# Mutating a nanobody against ribonuclease VapC

The starting design is a 119-residue nanobody that sits with its CDR3 loop against a largely helical surface of ribonuclease VapC from Actinomycetes, while CDR2 and the framework meet neighbouring residues. All structures and binding outcomes here come from computation, not from experiment.

Target sequence: MIVWDTGALVAAADADDQDHARCVELMRRTPRPLLVPYPVLTEVCYLLEREHGTRAEAAFLRSISLGQISLIPLAAADIDRMVELVEKYADFPLGAVDASVFAIAERLGADAIATLDRRHFSVVRPRTPHSFALLP

Starting nanobody: EVQLVESGGGVVQPGRSLRLSCAASGFTFSDYVMSWVRQAPGKGLEWIGDILTDGGTSYNPSLKSLVTISRDDSTNTLYLQMNSLRAEDTAIYYCAKHHPKLAFYYDLWGKGTLVTVSS

Predicted complex (target, then binder):
Amino acid sequence: MIVWDTGALVAAADADDQDHARCVELMRRTPRPLLVPYPVLTEVCYLLEREHGTRAEAAFLRSISLGQISLIPLAAADIDRMVELVEKYADFPLGAVDASVFAIAERLGADAIATLDRRHFSVVRPRTPHSFALLP
Amino acid sequence: EVQLVESGGGVVQPGRSLRLSCAASGFTFSDYVMSWVRQAPGKGLEWIGDILTDGGTSYNPSLKSLVTISRDDSTNTLYLQMNSLRAEDTAIYYCAKHHPKLAFYYDLWGKGTLVTVSS
Repeated sequence: MIVWDTGALVAAADADDQDHARCVELMRRTPRPLLVPYPVLTEVCYLLEREHGTRAEAAFLRSISLGQISLIPLAAADIDRMVELVEKYADFPLGAVDASVFAIAERLGADAIATLDRRHFSVVRPRTPHSFALLP
Repeated sequence: EVQLVESGGGVVQPGRSLRLSCAASGFTFSDYVMSWVRQAPGKGLEWIGDILTDGGTSYNPSLKSLVTISRDDSTNTLYLQMNSLRAEDTAIYYCAKHHPKLAFYYDLWGKGTLVTVSS
């Protein structure tokens, strides 16, 4: 089970991104639907619209309406966990979107997080003894 | 010149099977990931599944036990086998071609073929 962060999704949607090929290959070998936290949705949409215009944003939204991407809503427990994470890592700082990815990955028992932000995701410690693989 | 044409739709009774075809022309079919997508009356588009260039498939979990996608690169044809059809499977069925570089973008759609499941 893989939970997807913003950077990997944006890179896959942009042929000129230096990480495009790696993220597309990861996406191709990942069973559908892709698991995307709700906060990641808004961040991806903002970046795609800003950098590539409405057509790119709409294509991403289409993949959700088609069922290729499953949006994972925040549970109340996820919010409580995000408070802990942002307070613990205030000096980074750890952003709320990154915290939501960790909280959801922990709750779902994910094996991996799809991200290009190894700096933030490699430092944060899960509550459980297992750690998430960082992909690609 | 570049097109996808679906066929095999029609009226079928519940519980029957149906095989849809999608004929591709004007591009190198074997180079592309292909998808089936459907739209029930008054509903949004629903992804059915993908077939990769190596023949690997991925399906919408809600439909996985009911459908099989295959491709014949020698005849440039995409297939959708549907089994145990229900009234809720009434829809226009489209084949679609993935963009070669943009993971979320379909750059070519067929006109669709109507399947009506009715007793």

Numbering runs sequentially along each chain and follows no antibody scheme. Residues belong to the nanobody unless marked as the target's.

In CDR3, F104 nestles among target A13, M27, A59, F60, S63 and I69, and A103 rests on target A12 and M27. K101, Y105 and Y106 form hydrogen bonds with target H20, R55 and Q68, respectively. Framework residues V37 and W47 lie against target L66, and S58 of CDR2 meets target R32.

Each round mutates the reference, meaning the best design so far, and is compared with it. The starting design is the first reference.

## L102P + F104E

Is L102P + F104E a predicted improvement over the reference? No, it is a large step backward.

In the reference, L102 grazes target A13, D14 and A15, and F104 fills a mostly nonpolar pocket. The variant cannot be placed reliably on the target. Burying a charge is usually costly, and proline restricts the backbone, so either CDR3 mutation could be responsible.

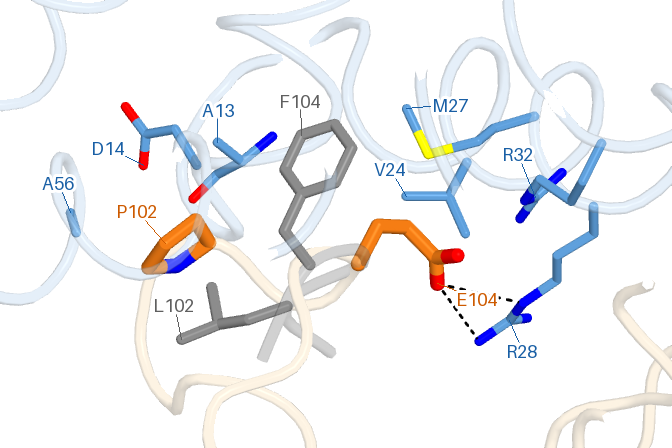
L102P + F104E near target A13, D14 and M27, with old side chains in gray, new ones in orange and target residues in blue. Each close-up shows one of several predicted models, with close polar atoms joined by dashes; the description keeps to bonds found in a majority of the models.

## H98T

Does H98T cost any predicted binding? No, binding holds at about the same level.

H98 in CDR3 only brushes target Q68, and threonine makes no lasting contact, so there seems little to lose here. With no gain, the mutation is not kept.

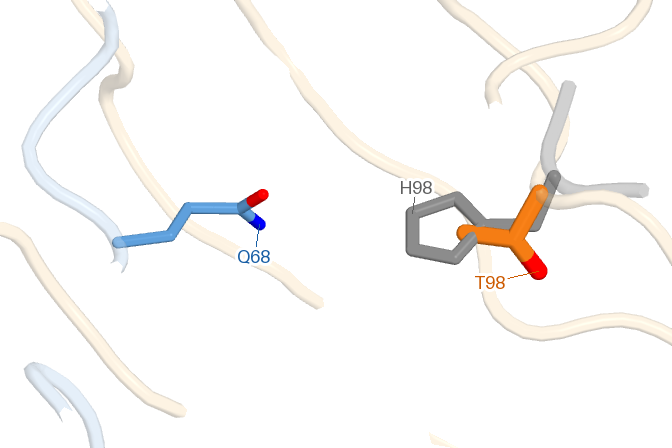
H98T shown with target Q68.

## D54Y + F104W

Does D54Y + F104W gain or lose affinity compared with the reference? It is predicted to lose affinity.

D54 in CDR2 has no stable contact with the target, whereas F104 occupies the pocket. The variant has no dependable binding position. Tryptophan may be too bulky for the pocket, though its effect cannot be separated from that of D54Y.

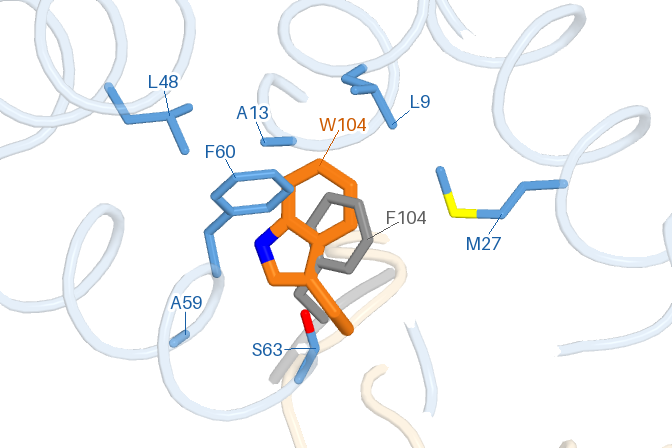
F104W among target L9, A13, M27, A59 and F60.

## L52E

Is L52E expected to improve on the reference? No, it is on par.

Leucine and glutamate at this CDR2 position both just skim target R28. The opposite charges form no steady salt bridge, and L52 stays.

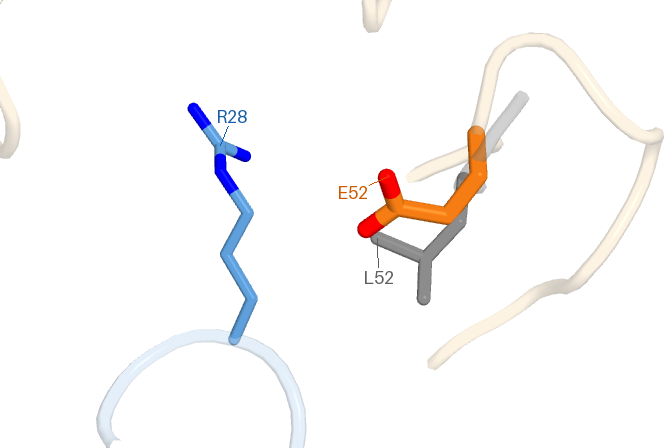
L52E beside target R28.

## L102R + A103Y

Does L102R + A103Y cost anything in modelled binding? There is no cost, but no clear gain.

R102 remains loosely engaged, now near target A13, H52 and A56. Where alanine meets target A12 and M27, Y103 spreads across target V24, M27, R28 and R32, forming a hydrogen bond with the last. Meanwhile, K101 loses its backbone bond to target H20. Gains and losses may cancel, and the reference is unchanged.

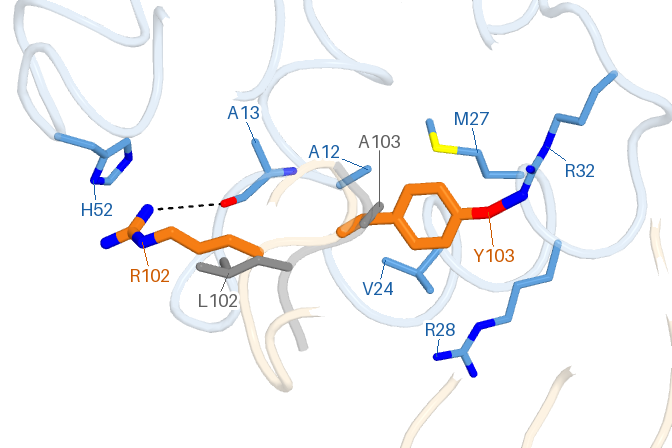
L102R + A103Y with target A13, V24, M27, R28, R32 and H52.

## A103Y

Does A103Y alone gain or lose predicted affinity? It gains a great deal and becomes the reference.

Y103 keeps alanine's contact with target M27, forms a backbone hydrogen bond with target A13 and also bonds to target R32. K101 trades its bond to target H20 for a backbone bond with target A15, and F104 loses contact with target M27. The larger side chain probably seats the loop better. Comparison with the previous round suggests that L102R cancels this benefit.

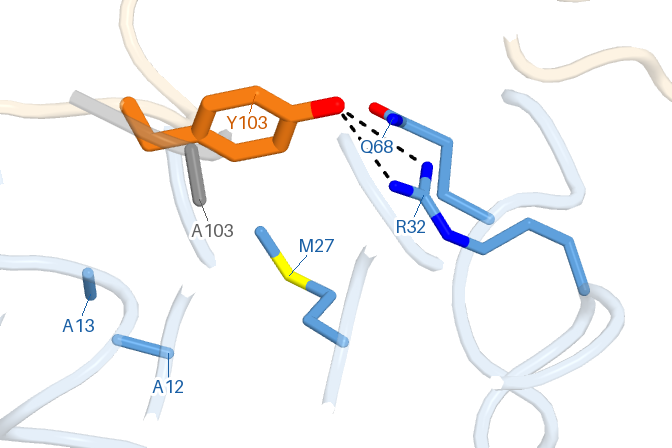
A103Y with target A12, A13, M27 and R32.

## Y106M

Is Y106M a predicted improvement over the reference? Yes, and it is carried forward with A103Y.

Y106 in CDR3 lies against target L66 and bonds to target Q68, while methionine touches both only lightly. Elsewhere, F104 now reaches target L9. A flexible side chain may let the loop settle, but the contacts at position 106 do not themselves explain the gain.

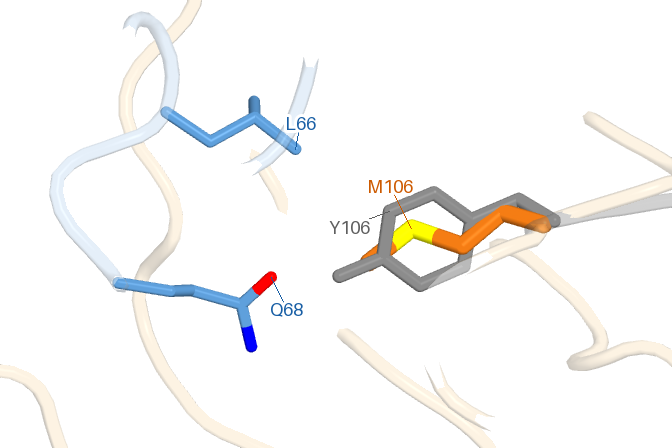
Y106M beside target L66 and Q68.

## S58N + L102D

Does S58N + L102D cost any binding? No, predicted binding improves, and both mutations join the reference.

S58 only grazes target R28 and R32, whereas the longer asparagine bonds to the backbone of the former and rests on the latter. Position 102 exchanges contacts with target D14, H52 and A56 for target A13. The backbone bond of Y103 shifts from target A13 to A12, and Y103 also picks up target V24, although K101 loses a salt bridge with target D16. The gain could come from either mutation or both.

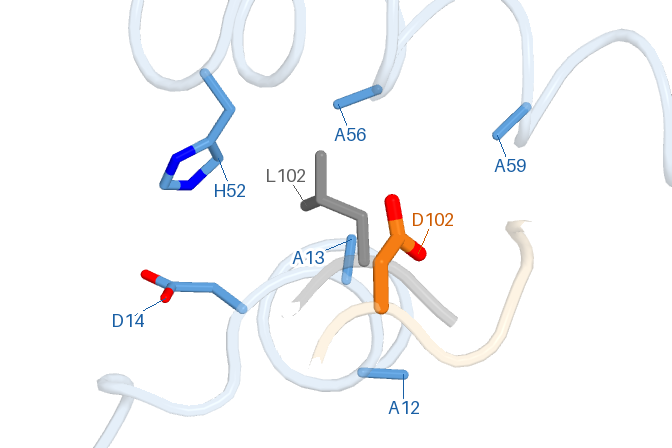
L102D with target A12, A13, D14, H52 and A56.

## K101S + D102F

Does K101S + D102F gain or lose affinity in the model? It loses a great deal.

F102 adds target A56 and A59 to aspartate's contact with target A13. However, S101 lacks lysine's backbone bond with target A15, and Y103 loses its own with target A12. The extra nonpolar contact apparently cannot make up for a displaced backbone, though neither mutation can be singled out.

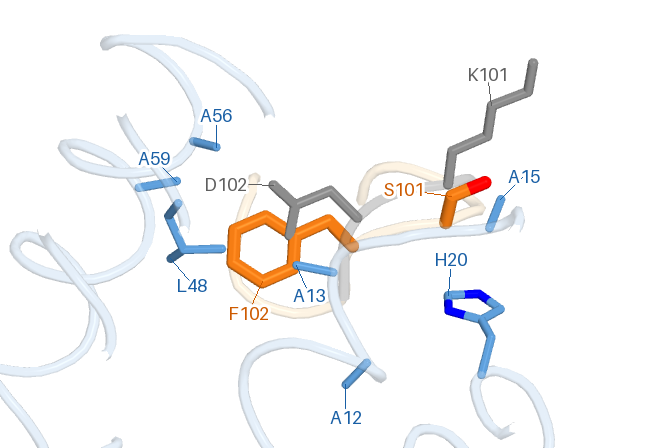
K101S + D102F with target A12, A13, A15, A56 and A59.

## F104V

Is F104V expected to improve on the reference? No, it is a major setback.

F104 is surrounded by target L9, A12, A13, M27, A59, F60 and I69. With valine, no reliable complex emerges. Valine is also nonpolar, but is probably too short to fill this pocket.

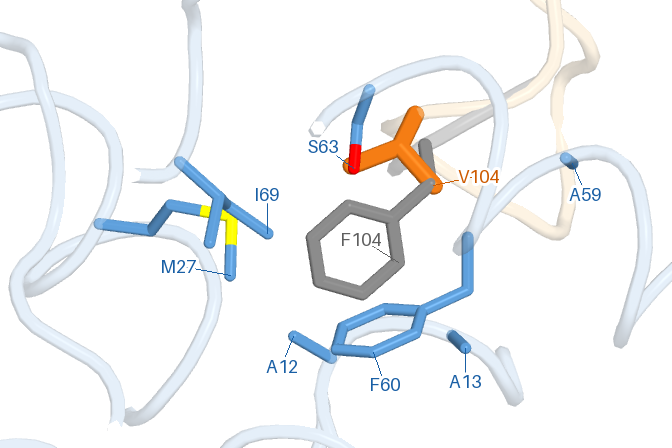
F104V among target A13, M27, A59, F60 and I69.

## D50Y + N58D

Does D50Y + N58D cost anything in predicted binding? Yes, binding weakens.

The salt bridge to target R32 moves within CDR2 from D50 to D58, and Y50 lies against the same arginine and bonds to it. The N58 bond to the backbone of target R28 disappears, and L45 and M106 lose their hold on target L66. The relocated charge pair seems not to compensate.

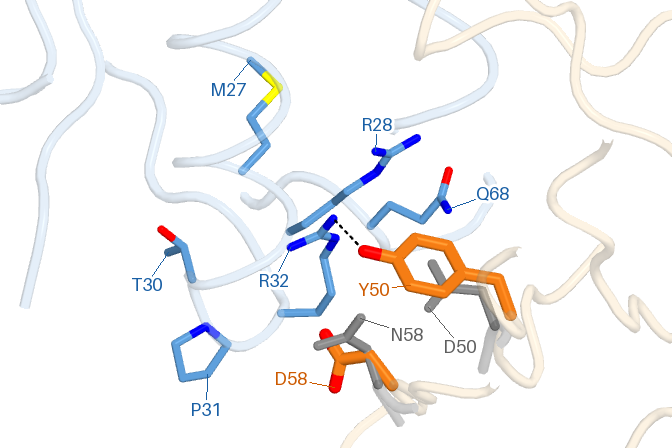
D50Y + N58D with target R28, R32 and Q68.

## F104A

Does F104A gain or lose affinity? Predicted affinity falls sharply.

Alanine removes the ring that sits among target M27, F60 and I69, and the nanobody has no well-defined placement. As with valine, an underfilled pocket is the likely cause.

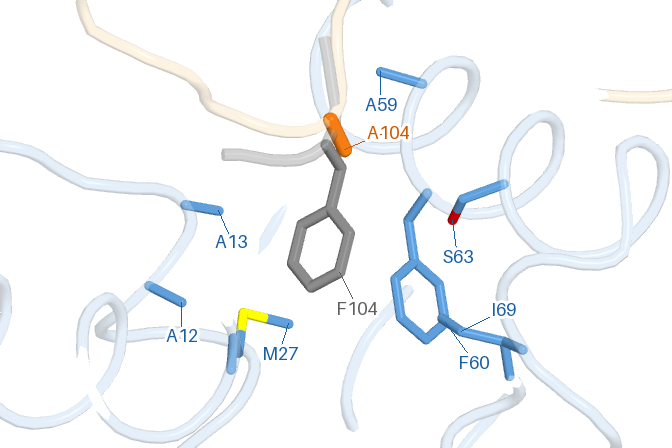
F104A among target A13, M27, A59, F60 and I69.

## Y103V

Is Y103V a predicted improvement? No, it is level with the reference, and tyrosine stays.

Valine preserves the backbone bond with target A12 and the packing against target A12, V24 and M27. Target R32 loses both the tyrosine hydrogen bond and the D50 salt bridge without an evident penalty. Nonpolar packing and backbone placement therefore seem to matter most here.

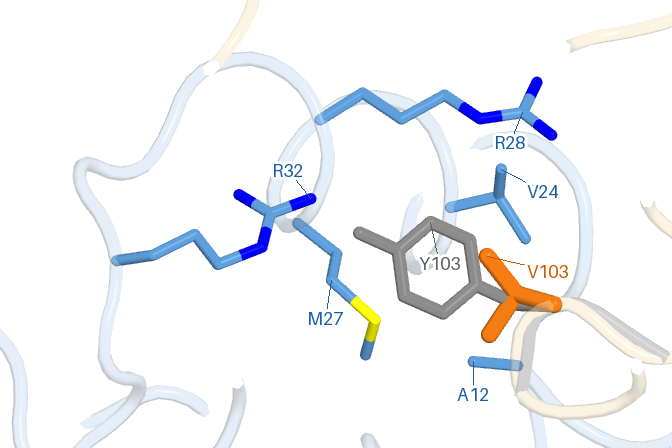
Y103V with target A12, V24, M27 and R32.

## Y103F

Does Y103F cost any modelled binding? No, binding holds, and the reference stays as it is.

Phenylalanine gives up the hydrogen bond to target R32, keeps tyrosine's other contacts and adds target R28. This supports the view that the hydroxyl is dispensable.

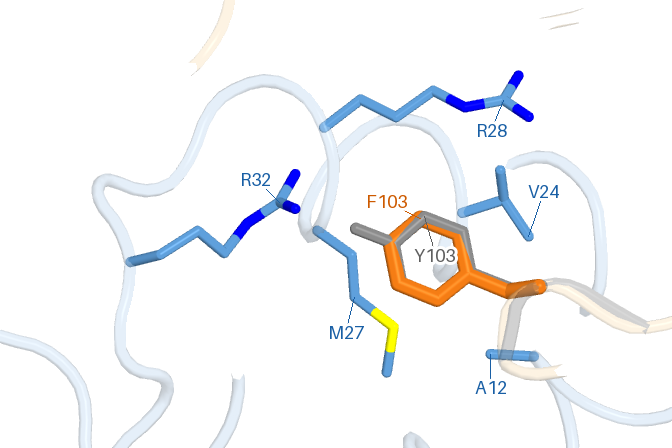
Y103F with target A12, V24, M27, R28 and R32.

## Y105V

Does Y105V gain or lose affinity compared with the reference? It is predicted to lose heavily.

Y105 in CDR3 spans target R55 and A59, while valine reaches only the alanine. The D50 salt bridge also goes, but Y103V tolerates that loss, so the missing contact with target R55 is the likelier explanation.

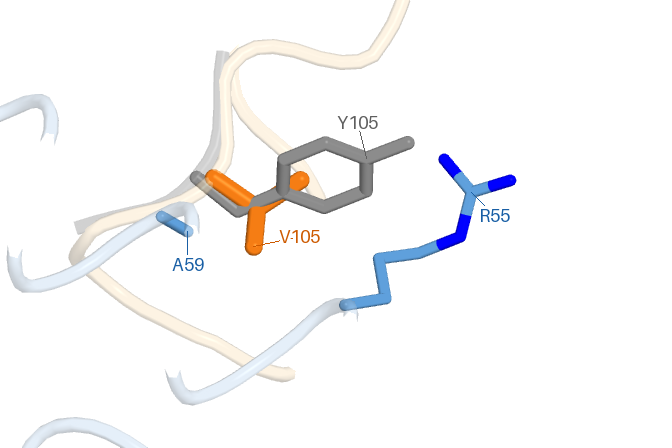
Y105V beside target R55 and A59.

## D102G

Is D102G expected to be an improvement? No, it is far worse than the reference.

Aspartate rests against target A13, while glycine only skims target A12 and A13. F104 gains target S63 and Y105 bonds to target R55, but L45, D50 and N58 lose interactions with target L66, R32 and R28, respectively. Glycine may loosen CDR3 enough to shift how the whole nanobody sits.

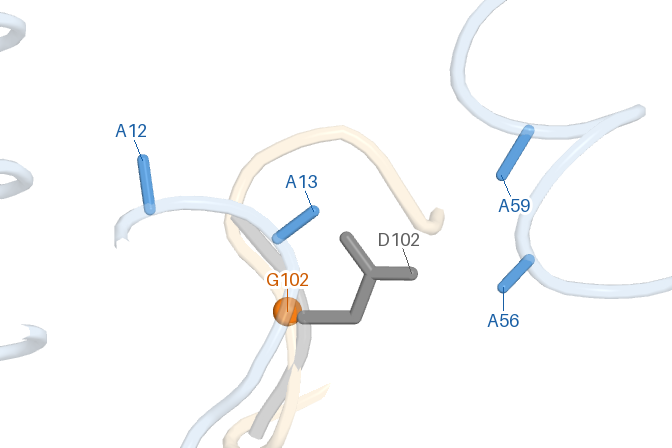
D102G with target A12, A13, A56 and A59.

## D50W

Does D50W cost anything in binding? Yes, predicted binding drops.

Tryptophan replaces the salt bridge to target R32 with packing against target R28 and R32, and N58 loses its interactions with both. Since the salt bridge can be lost without penalty, the bulky ring may do its harm by crowding out N58.

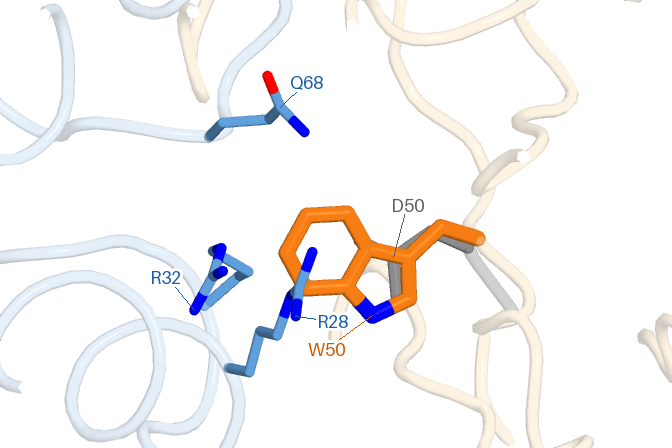
D50W with target R28, R32 and Q68.

## D102P

Does D102P gain or lose predicted affinity? It loses by a wide margin.

D102 sits against target A13, but the proline variant yields no trustworthy arrangement to inspect. Proline may distort the loop between K101 and Y103, whose backbones both bond to the target.

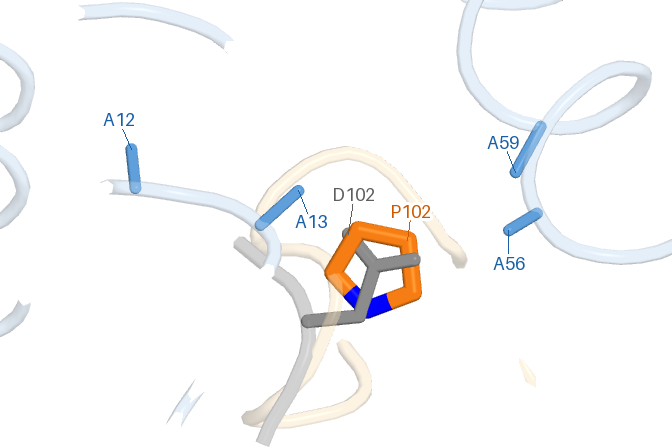
D102P with target A12, A13, A56 and A59.

## The best design and what the target favors

The best design carries S58N + L102D + A103Y + Y106M. It is predicted to bind far better than the start, and its interface is modelled with confidence.

Final nanobody: EVQLVESGGGVVQPGRSLRLSCAASGFTFSDYVMSWVRQAPGKGLEWIGDILTDGGTNYNPSLKSLVTISRDDSTNTLYLQMNSLRAEDTAIYYCAKHHPKDYFYMDLWGKGTLVTVSS

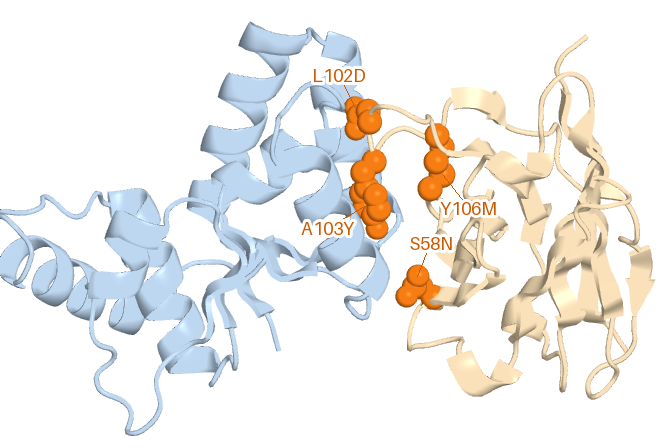
The final complex, with the target in pale blue, the nanobody in pale orange and side chains that differ from the start as orange spheres.

The predictions favor a CDR3 anchored by phenylalanine at 104, in the nonpolar pocket around target L9, M27, F60 and I69. At 103 they favor a hydrophobic side chain larger than alanine against target V24 and M27, with tyrosine, phenylalanine and valine about equal. Tyrosine at 105, reaching target R55, fares much better than valine, and methionine at 106 does better than tyrosine. K101 and D102 go with a loop shape that makes backbone hydrogen bonds to target A12 and A15.

Outside CDR3, the predictions favor compact, polar D50 and N58 facing target R28 and R32. V37, L45 and W47 cover target L66, though no alternatives to them are tested.

They disfavor small residues at 104, glycine or proline at 102 and tryptophan at 50, as well as arginine at 102 alongside Y103. Glutamate or tryptophan at 104 and tyrosine at 50 also look unpromising, with less certainty, because each appears only together with another mutation.